The target is a macro domain-containing protein.

Target sequence: MITTLAENEVFIAGTNMNGHHYGGAAAQAHRDFGLVWGIPEGLSGQTYAFPTLEREMTKRGTKALERSRDRLYETARALPEKTFLLTPVGMGIAGYSYDEIAPLFVNLPDNIKKVGWNQYADQSQEIINRKVREIEG

Starting antibody Fv, with the heavy chain (HC) and light chain (LC) each numbered sequentially: VH: DVKLVESGGGLVKLGGSLKLSCAASGFTISSYIMSWVRQTPEKRLELVATIYKSSALKYHPDTMKGRFTISRDNAKNTLYLQMSSLKSEDTALYYCARGISDNSPIAGYWGQGTTLTVSS VL: DVVMTQTPLSLPVSLGDPASISCRSSQSHVNSDDDDLLHWYLQKPGQSPKLLIYKASNRFSGVPDKFSGSGSGTDFTLKISRVEAEDQGVYFCSQMDGPSTTFGGGTKLEIK

Co-folded model of the target and the binder:
């Protein structure tokens, strides 16, 4: 669990499209890192809100998640001095599986750093290996 | 066939507590979004609580927060509503409902309901 | 707070005639796909509510094509092409606003 942030660090928190940060990483970000209530997506204080749930609190479709991923990457590339801490968004209270989320975050910008994924270490390495084989083959 | 059977209703004093149950058959309760909806004596329908596929994700309207808790027991295929600090306005017929699909909160399947009466 | 207004409150209809029920909400609510989150239910006497139409115009499984929904934004209509005795009951609209749901006050349809 991330409890403090260096000045240049940005905490990526899974959110819902209402921007109602009731629990999980979003509640922590709202409490501790400057995530403003009502902001569902983007920079807020030392956080980046990454929406994984629709307003009706259902899972978002793959295309919607990919559009949000692209906006995150664009933001990170525009701020190379910041380090974005990517937690396993959606795999907490939103209930996404590893296989639903891990393929979303391919080709990470250099300044996005996975944090808290070590419980999925074997699965993460196999997903990466599979993707590399697909690109090279 | 989808079937929902509510039970546990009854007469309860003001400020009391009661737990409602909803036995589900024909589907796996953990695979769907489930809700409780009540119908007041004036016949108005009100959402009481929703539990999502992730059981940690729940919704309660502000008037129910702190007093009502939705939960489920996947081994028993049963949904629950724990109610406390009951008020006279909680008197209603309580329905259990299931979403129309595994990622939908739209109530497509309803039980027959169980009645709660809160007496002063 | 969403306010849902159904009209009429009571709708006496001759057997075989069409019927039309209106639902107006104080706010427009759509999802990320621009689907209106407005739904219609029928509660027959002594029964639980049954879903008829979801997302303004989609008929739920097993619902006859005599029922149709239309509208968008804040104004929605349920139509019944030919009313039969088994269509009697109270029709409710409902609208989702995020995780919350508001139901209309109902329209009682009776054969006169």
């Amino acid at each position: 669990m991330i409890t403090t942030l260096a000045e240049n660090e940005v905490f990526i928190a899974g959110t819902n499209m209402n921007g109602h940060h009731y629990g999980g990483a979003a509640a922590q970000a709202h409490r501790d890192f400057g995530l403003v209530w009502g902001i569902p997506e983007g920079l807020s204080g030392q956080t980046y809100a990454f929406p994984t749930l629709e307003r009706e609190m259902t899972k978002r479709g793959t295309k919607a998640l990919e559009r949000s991923r692209d906006r995150l990457y664009e933001t990170a590339r525009a701020l190379p001095e910041k380090t974005f801490l990517l937690t396993p968004v959606g795999m907490g209270i939103a209930g996404y599986s590893y296989d639903e989320i891990a393929p979303l975050f391919v080709n990470l910008p250099d300044n996005i750093k996975k944090v808290g994924w070590n419980q999925y270490a074997d699965q993460s390495q196999e997903i990466i290996n599979r993707k590399v084989r697909e690109i090279e083959g | 066939d989808v079937k929902l059977v509510e039970s546990g209703g009854g007469l309860v004093k003001l400020g009391g507590s009661l737990k409602l149950s909803c036995a589900a058959s024909g589907f796996t309760i953990s695979s769907y979004i489930m809700s409780w909806v009540r119908q007041t004596p004036e016949k108005r329908l009100e959402l009481v609580a929703t539990i999502y596929k992730s059981s940690a994700l729940k919704y309660h309207p502000d008037t129910m927060k702190g007093r009502f808790t939705i939960s489920r027991d996947n081994a028993k295929n049963t949904l629950y509503l724990q109610m406390s600090s009951l008020k006279s306005e909680d008197t209603a017929l309580y329905y259990c409902a299931r979403g129309i699909s595994d990622n939908s909160p739209i109530a497509g399947y309803w039980g027959q309901g169980t009645t709660l009466t809160v007496s002063s | 707070d969403v306010v849902m207004t159904q009209t009429p409150l009571s709708l006496p209809v001759s057997l075989g005639d069409p019927a039309s029920i209106s639902c107006r909400s104080s706010q427009s609510h759509v999802n990320s796909d621009d689907d209106d989150l407005l739904h219609w239910y029928l509660q027959k006497p002594g029964q639980s509510p049954k879903l008829l139409i979801y997302k303004a115009s989609n008929r739920f499984s097993g619902v006859p094509d005599k029922f149709s929904g239309s509208g968008s934004g804040t104004d929605f209509t349920l139509k019944i092409s030919r009313v039969e005795a088994e269509d009697q009951g109270v029709y409710f609209c409902s609208q989702m606003d995020g995780p919350s749901t508001t139901f209309g006050g109902g329209t009682k349809l009776e054969i006169k």

All structures and changes in binding described here come from computation, not from measurement.

The first mutant is HC Asn103Ser. In CDR-H3, Asn103 rests against target Thr58 and Lys59 and forms a hydrogen bond with the Lys59 backbone. The substitution is predicted to weaken binding, and the starting design remains the parent sequence. The complex can no longer be modelled reliably. Serine is polar but shorter than asparagine, so it probably cannot reach the same backbone partner.

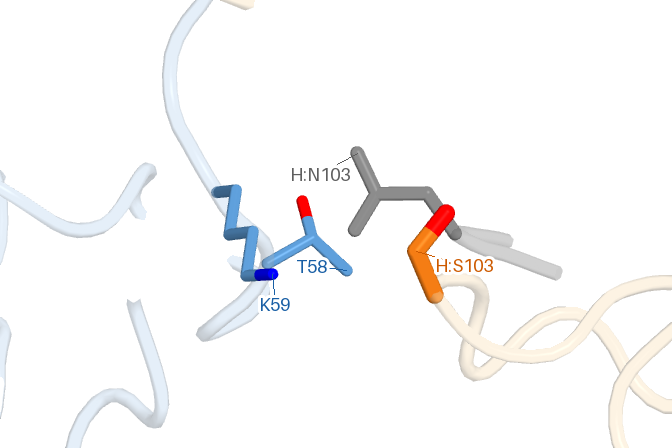
HC Asn103Ser beside target Thr58 and Lys59, with the old side chain in gray, the new one in orange and target residues in blue. Only one of the repeated predictions is pictured each time, with dashes for its possible hydrogen bonds; the text goes by what most predictions agree on, which may be fewer bonds.

LC Asn31His + Asp97Gln alters two loops. Asn31, in CDR-L1, grazes target Glu56, while Asp97, in CDR-L3, forms a salt bridge with target Arg55. The pair is predicted to be deleterious and is discarded. Its binding geometry is uncertain. Glutamine lacks the charge needed for the salt bridge and histidine adds bulk, but their effects cannot be separated.

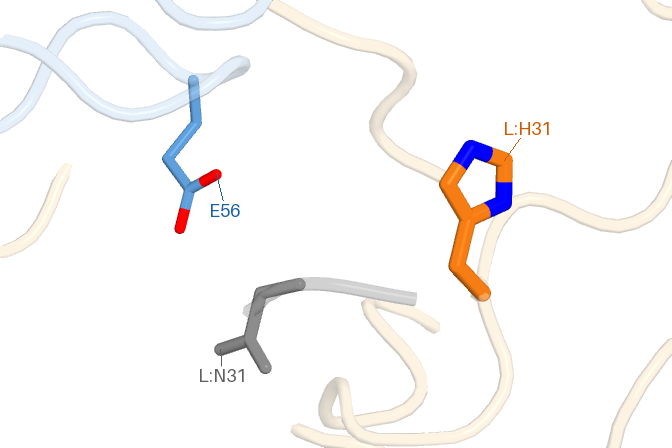
LC Asn31His near target Glu56, with the mutant superimposed on the parent's pose.

LC Asn31Lys changes only the residue that grazes target Glu56. This mutant is expected to reduce affinity, so the parent sequence stands. No dependable pose emerges. Although a positive charge might seem suited to a nearby glutamate, the long lysine side chain may fit this position less well than the compact asparagine.

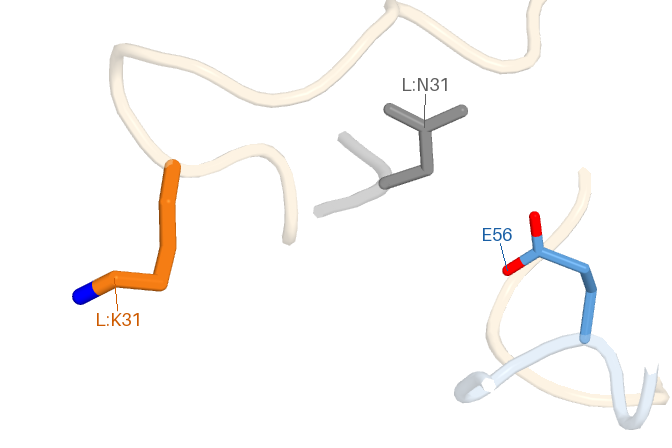
LC Asn31Lys near target Glu56, overlaid on the parent's pose.

In HC Leu57Pro + Asn103Thr, the substitutions replace a CDR-H2 leucine lying against target Met57 and the asparagine that bonds to the target Lys59 backbone. Together they are predicted to impair binding, and neither is kept. The model cannot place the antibody with confidence. Proline may distort CDR-H2, and threonine, like serine, may be too short for the hydrogen bond; either could be responsible.

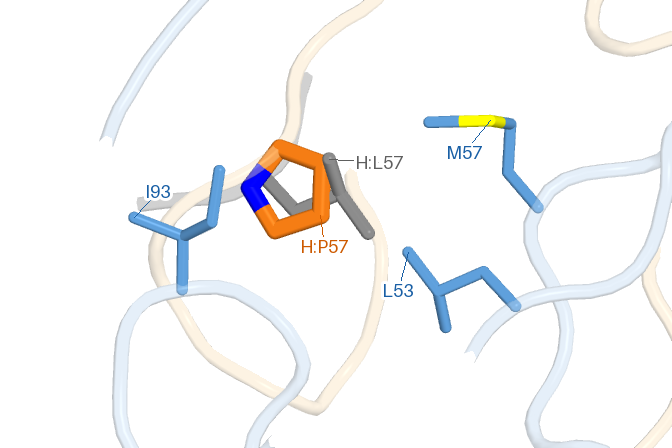
HC Leu57Pro with target Leu53, Met57 and Ile93, shown with the mutant laid over the parent's pose.

LC Ser32Ala removes a CDR-L1 hydroxyl group from a residue that hydrogen-bonds to target Glu54. The change is predicted to weaken binding and is dropped. The pose again becomes uncertain. Because alanine differs from serine only by that hydroxyl, its hydrogen bonding probably helps anchor the loop.

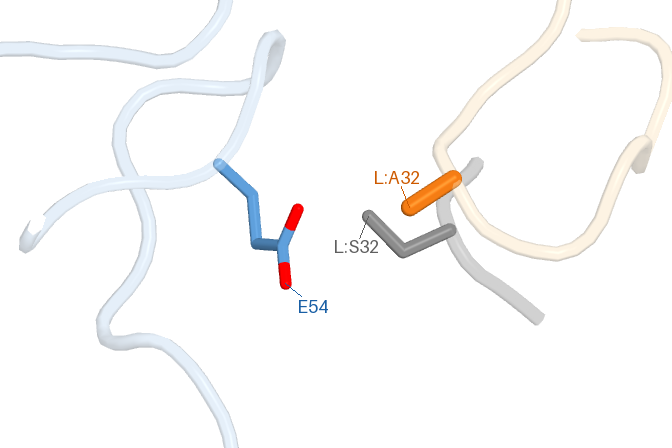
LC Ser32Ala next to target Glu54.

LC Met96His + Asp97His replaces adjacent CDR-L3 residues. Met96 has no consistent contact with the target, whereas Asp97 makes the salt bridge to target Arg55. The combination is predicted to strengthen binding and becomes the parent sequence. Neither histidine contacts the target steadily. Instead the pose shifts, bringing LC His29 against target Arg55 and LC Leu37 against target Glu56. The benefit therefore seems indirect and cannot be assigned to either histidine alone. The salt bridge is evidently dispensable in this setting.

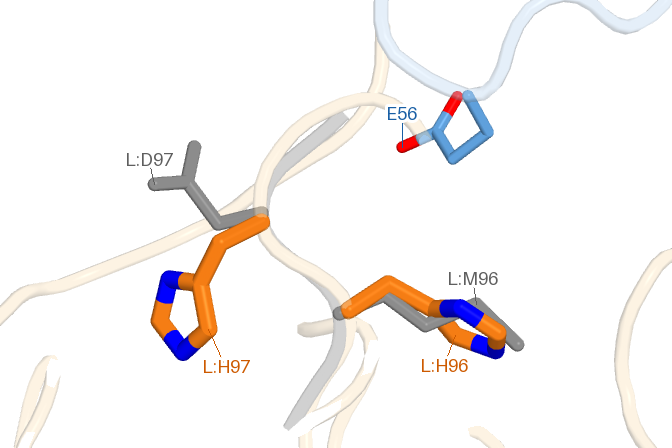
LC Met96His + Asp97His and target Glu56, with the previous binder superimposed on the new pose.

The next mutant is HC Tyr52Arg, in CDR-H2. In the current parent, Tyr52 hydrogen-bonds to the backbone of target Glu56 and lies against target Met57. The substitution is predicted to be neutral, and tyrosine is retained. Arginine preserves both interactions and adds a hydrogen bond to the Met57 backbone. Elsewhere, LC His96 meets target Glu56, but HC Leu57 loses its contact with target Met57. A long side chain ending in a hydrogen-bond donor can apparently stand in for tyrosine, with the gains and losses roughly cancelling.

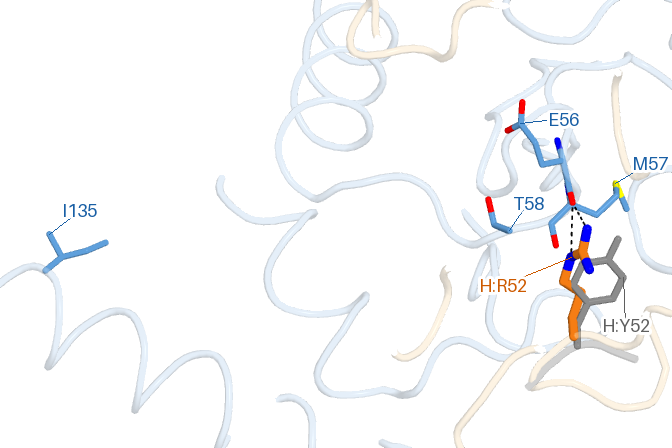
HC Tyr52Arg among target Glu56, Met57, Thr58 and Ile135.

LC Pro99Met changes a CDR-L3 residue that also sits against target Met57. It is expected to enhance affinity and is carried forward with the two histidines. The new methionine has the same partner, so the contacts alone do not explain the gain. A longer, flexible nonpolar side chain may mould itself more closely to Met57, or removing proline may relax the loop.

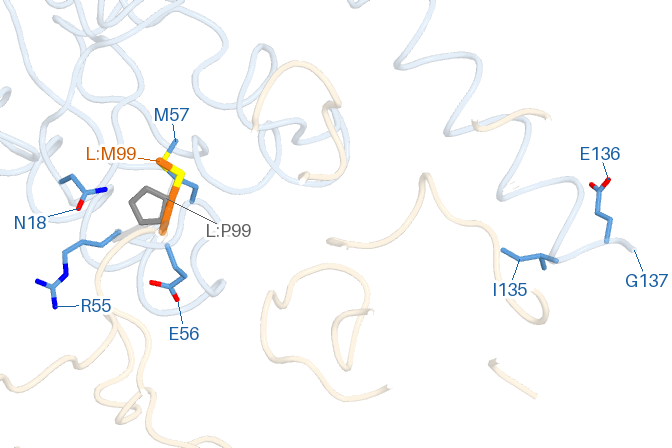
LC Pro99Met with target Arg55, Glu56, Met57 and surrounding residues.

HC Tyr52Val + LC Asn31Asp involves both chains. Tyr52 engages the target Glu56 backbone and Met57, while Asn31 now lightly touches target Glu54 and Glu56. This mutant is predicted to be strongly deleterious and is set aside. Valine keeps the Met57 contact but loses the hydrogen bond, and aspartate places a negative charge near Glu54. Both plausibly contribute, and new contacts from HC Leu57 to target Tyr22 and from LC His96 to target Glu56 do not compensate.

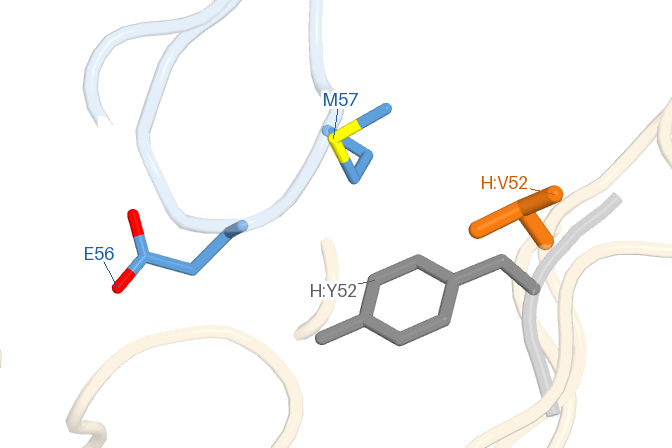
HC Tyr52Val beside target Glu56 and Met57.

HC Asn103Leu returns to the residue that contacts target Thr58 and bonds to the Lys59 backbone. Binding is predicted to weaken sharply, so asparagine stays. No reliable complex is obtained. Leucine is similar in size to asparagine, but its side chain cannot form hydrogen bonds. Taken with the serine mutant, this suggests that the position needs both the reach and the polarity of the amide.

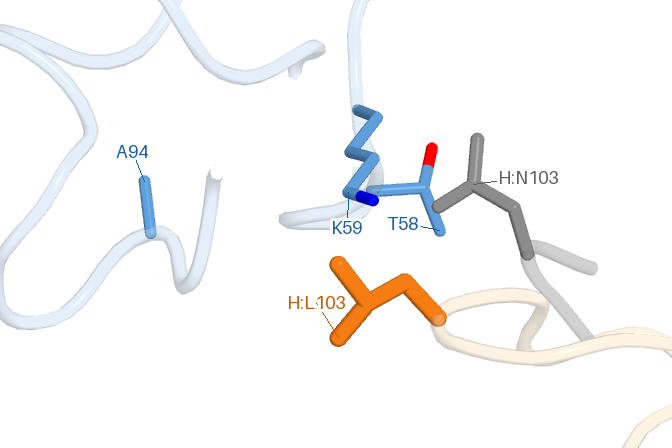
HC Asn103Leu near target Thr58, Lys59 and Ala94.

LC Ser32Leu replaces a serine that, in the present parent, hydrogen-bonds through its side chain to target Glu54 and Arg60, and through its backbone to target Glu54 and the helical residue Arg67. The substitution is predicted to impair binding severely and is rejected. The antibody's placement becomes doubtful. Like alanine, leucine lacks the hydroxyl, and it probably also crowds this group of charged side chains.

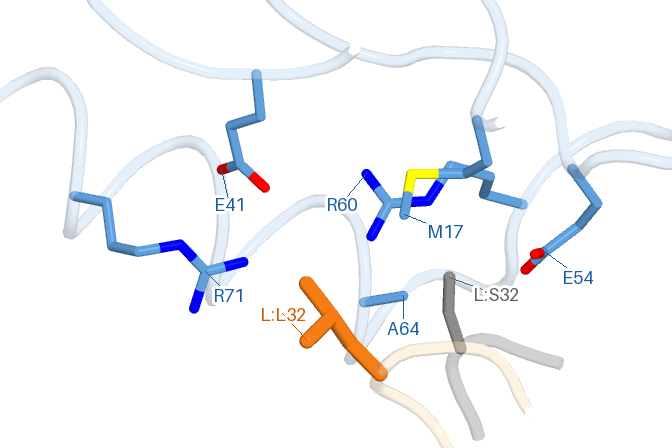
LC Ser32Leu overlaid on the parent's pose, with target Met17, Glu54, Arg60, Ala64 and other nearby residues.

In HC Ser54Phe + LC Leu37Asn, the CDR-H2 serine being replaced just brushes target Ile93, and the CDR-L1 leucine rests on target Glu56. A large reduction in affinity is expected, and the parent sequence is unchanged. The model finds no convincing arrangement. Phenylalanine may be too bulky beside the Ile93 loop, or asparagine may give up useful nonpolar packing; the double mutant cannot distinguish these explanations.

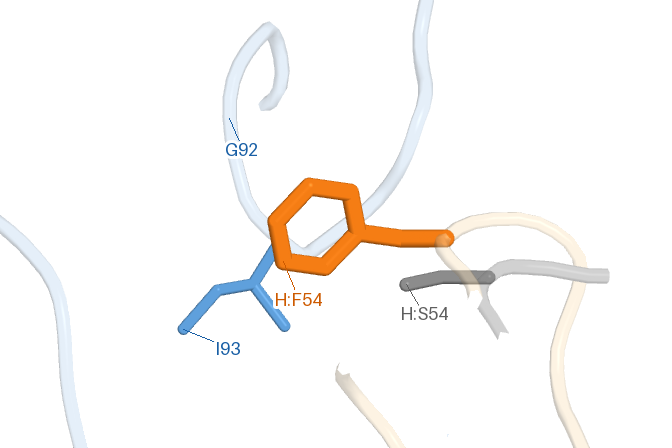
HC Ser54Phe next to target Gly92 and Ile93.

HC Pro105Val alters a CDR-H3 residue that lies against target Thr58 in the parent. It is predicted to improve binding and joins the parent sequence. Valine contacts target Glu56 instead, and HC Leu57 gains a contact with target Ile93. Exchanging the proline ring for a small branched side chain may let the heavy chain settle more closely while keeping this position nonpolar.

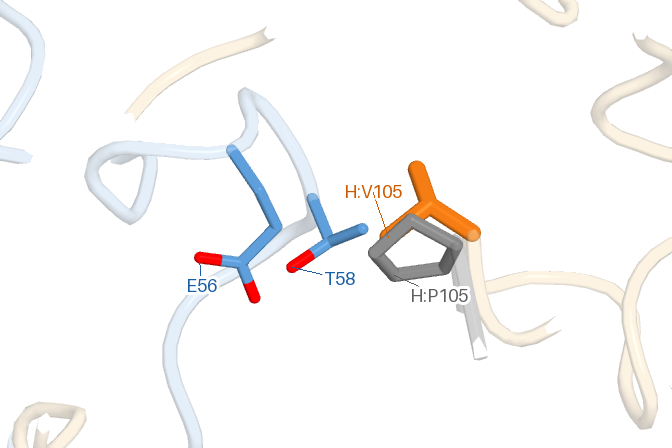
HC Pro105Val with target Glu56 and Thr58.

LC Leu37Met changes only the leucine that rests on target Glu56. The predicted effect is neutral, and leucine is kept. Methionine makes only a glancing contact with Glu56. The position appears to tolerate another nonpolar side chain of similar size, even with looser packing.

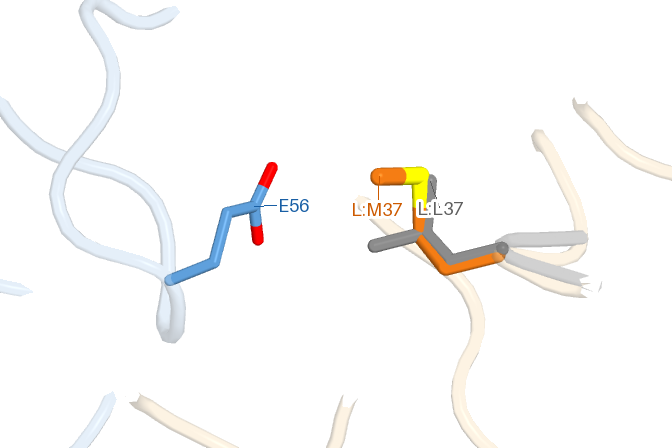
LC Leu37Met beside target Glu56.

HC Tyr52Glu replaces the tyrosine that now lies against both target Glu56 and Met57 while bonding to the Glu56 backbone. It is predicted to be highly deleterious and is not adopted. No well-defined pose results. A charged glutamate cannot donate a hydrogen bond as tyrosine and arginine can, and it is probably repelled by Glu56. Valine, which also lacked the bond, is consistent with a need for a donor here.

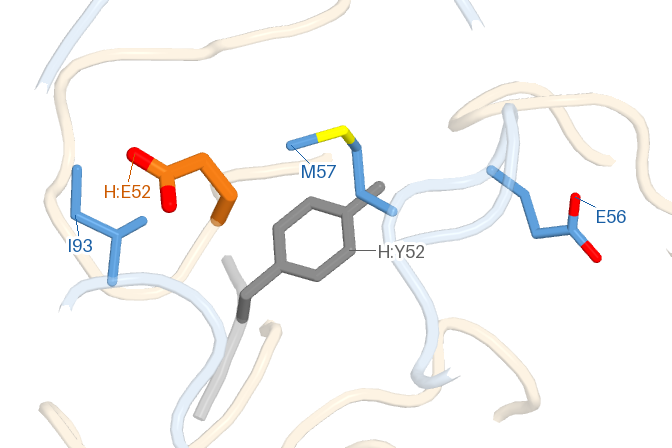
HC Tyr52Glu near target Glu56, Met57 and Ile93.

HC Ile33Val + LC Asn31Gln changes two peripheral residues. Ile33, in CDR-H1, skims target Thr58, and Asn31 skims target Glu54. The pair is predicted to weaken binding, leaving the parent sequence in place. Valine has no lasting target contact, whereas glutamine lies against Glu54 and hydrogen-bonds to target Glu56. LC His29 also gains a hydrogen bond to Glu56, and LC Asp33 is no longer close to the like-charged Glu54. These mostly favorable-looking changes do not explain the outcome, and neither substitution can be singled out.

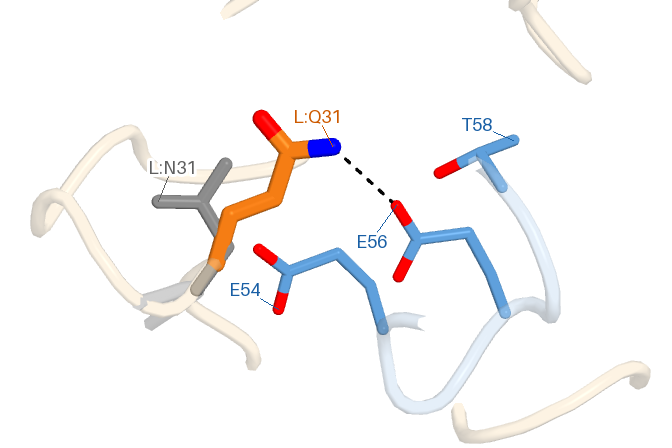
LC Asn31Gln with target Glu54, Glu56 and Thr58.

The best design overall carries HC Pro105Val + LC Met96His + LC Asp97His + LC Pro99Met. It is predicted to bind much more strongly than the starting antibody, and its interface is modelled with confidence.

Final sequence: VH: DVKLVESGGGLVKLGGSLKLSCAASGFTISSYIMSWVRQTPEKRLELVATIYKSSALKYHPDTMKGRFTISRDNAKNTLYLQMSSLKSEDTALYYCARGISDNSVIAGYWGQGTTLTVSS VL: DVVMTQTPLSLPVSLGDPASISCRSSQSHVNSDDDDLLHWYLQKPGQSPKLLIYKASNRFSGVPDKFSGSGSGTDFTLKISRVEAEDQGVYFCSQHHGMSTTFGGGTKLEIK

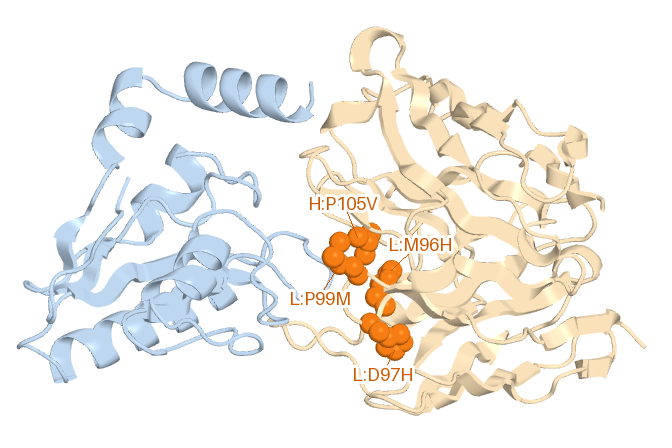
The final complex, with the target in pale blue, the antibody in pale orange and the side chains that differ from the start as orange spheres.

The predictions favor a binder that grips the target loop from Glu54 to Arg60 with a few well-placed hydrogen bonds. HC 103 is best as asparagine, reaching the target Lys59 backbone. HC 52 needs a long donor, tyrosine or arginine, directed at the target Glu56 backbone. LC 32 favors a small serine among target Glu54, Arg60 and Arg67.

Around these anchors, the predictions favor nonpolar packing: LC Met99 and HC Leu57 on target Met57, with Leu57 also reaching target Ile93, and HC Val105 and leucine or methionine at LC 37 near target Glu56. The histidine pair at LC 96 and 97 is favored as a unit, in a pose where LC His29 meets target Arg55 and the original salt bridge is absent.

The predictions argue against shortening HC Asn103 or making it nonpolar, removing the hydroxyl of LC Ser32, and adding acidic side chains near target Glu54 and Glu56. They also favor leaving LC Asn31 alone, since every mutant that changed it, even one that gained hydrogen bonds, is predicted to bind more weakly.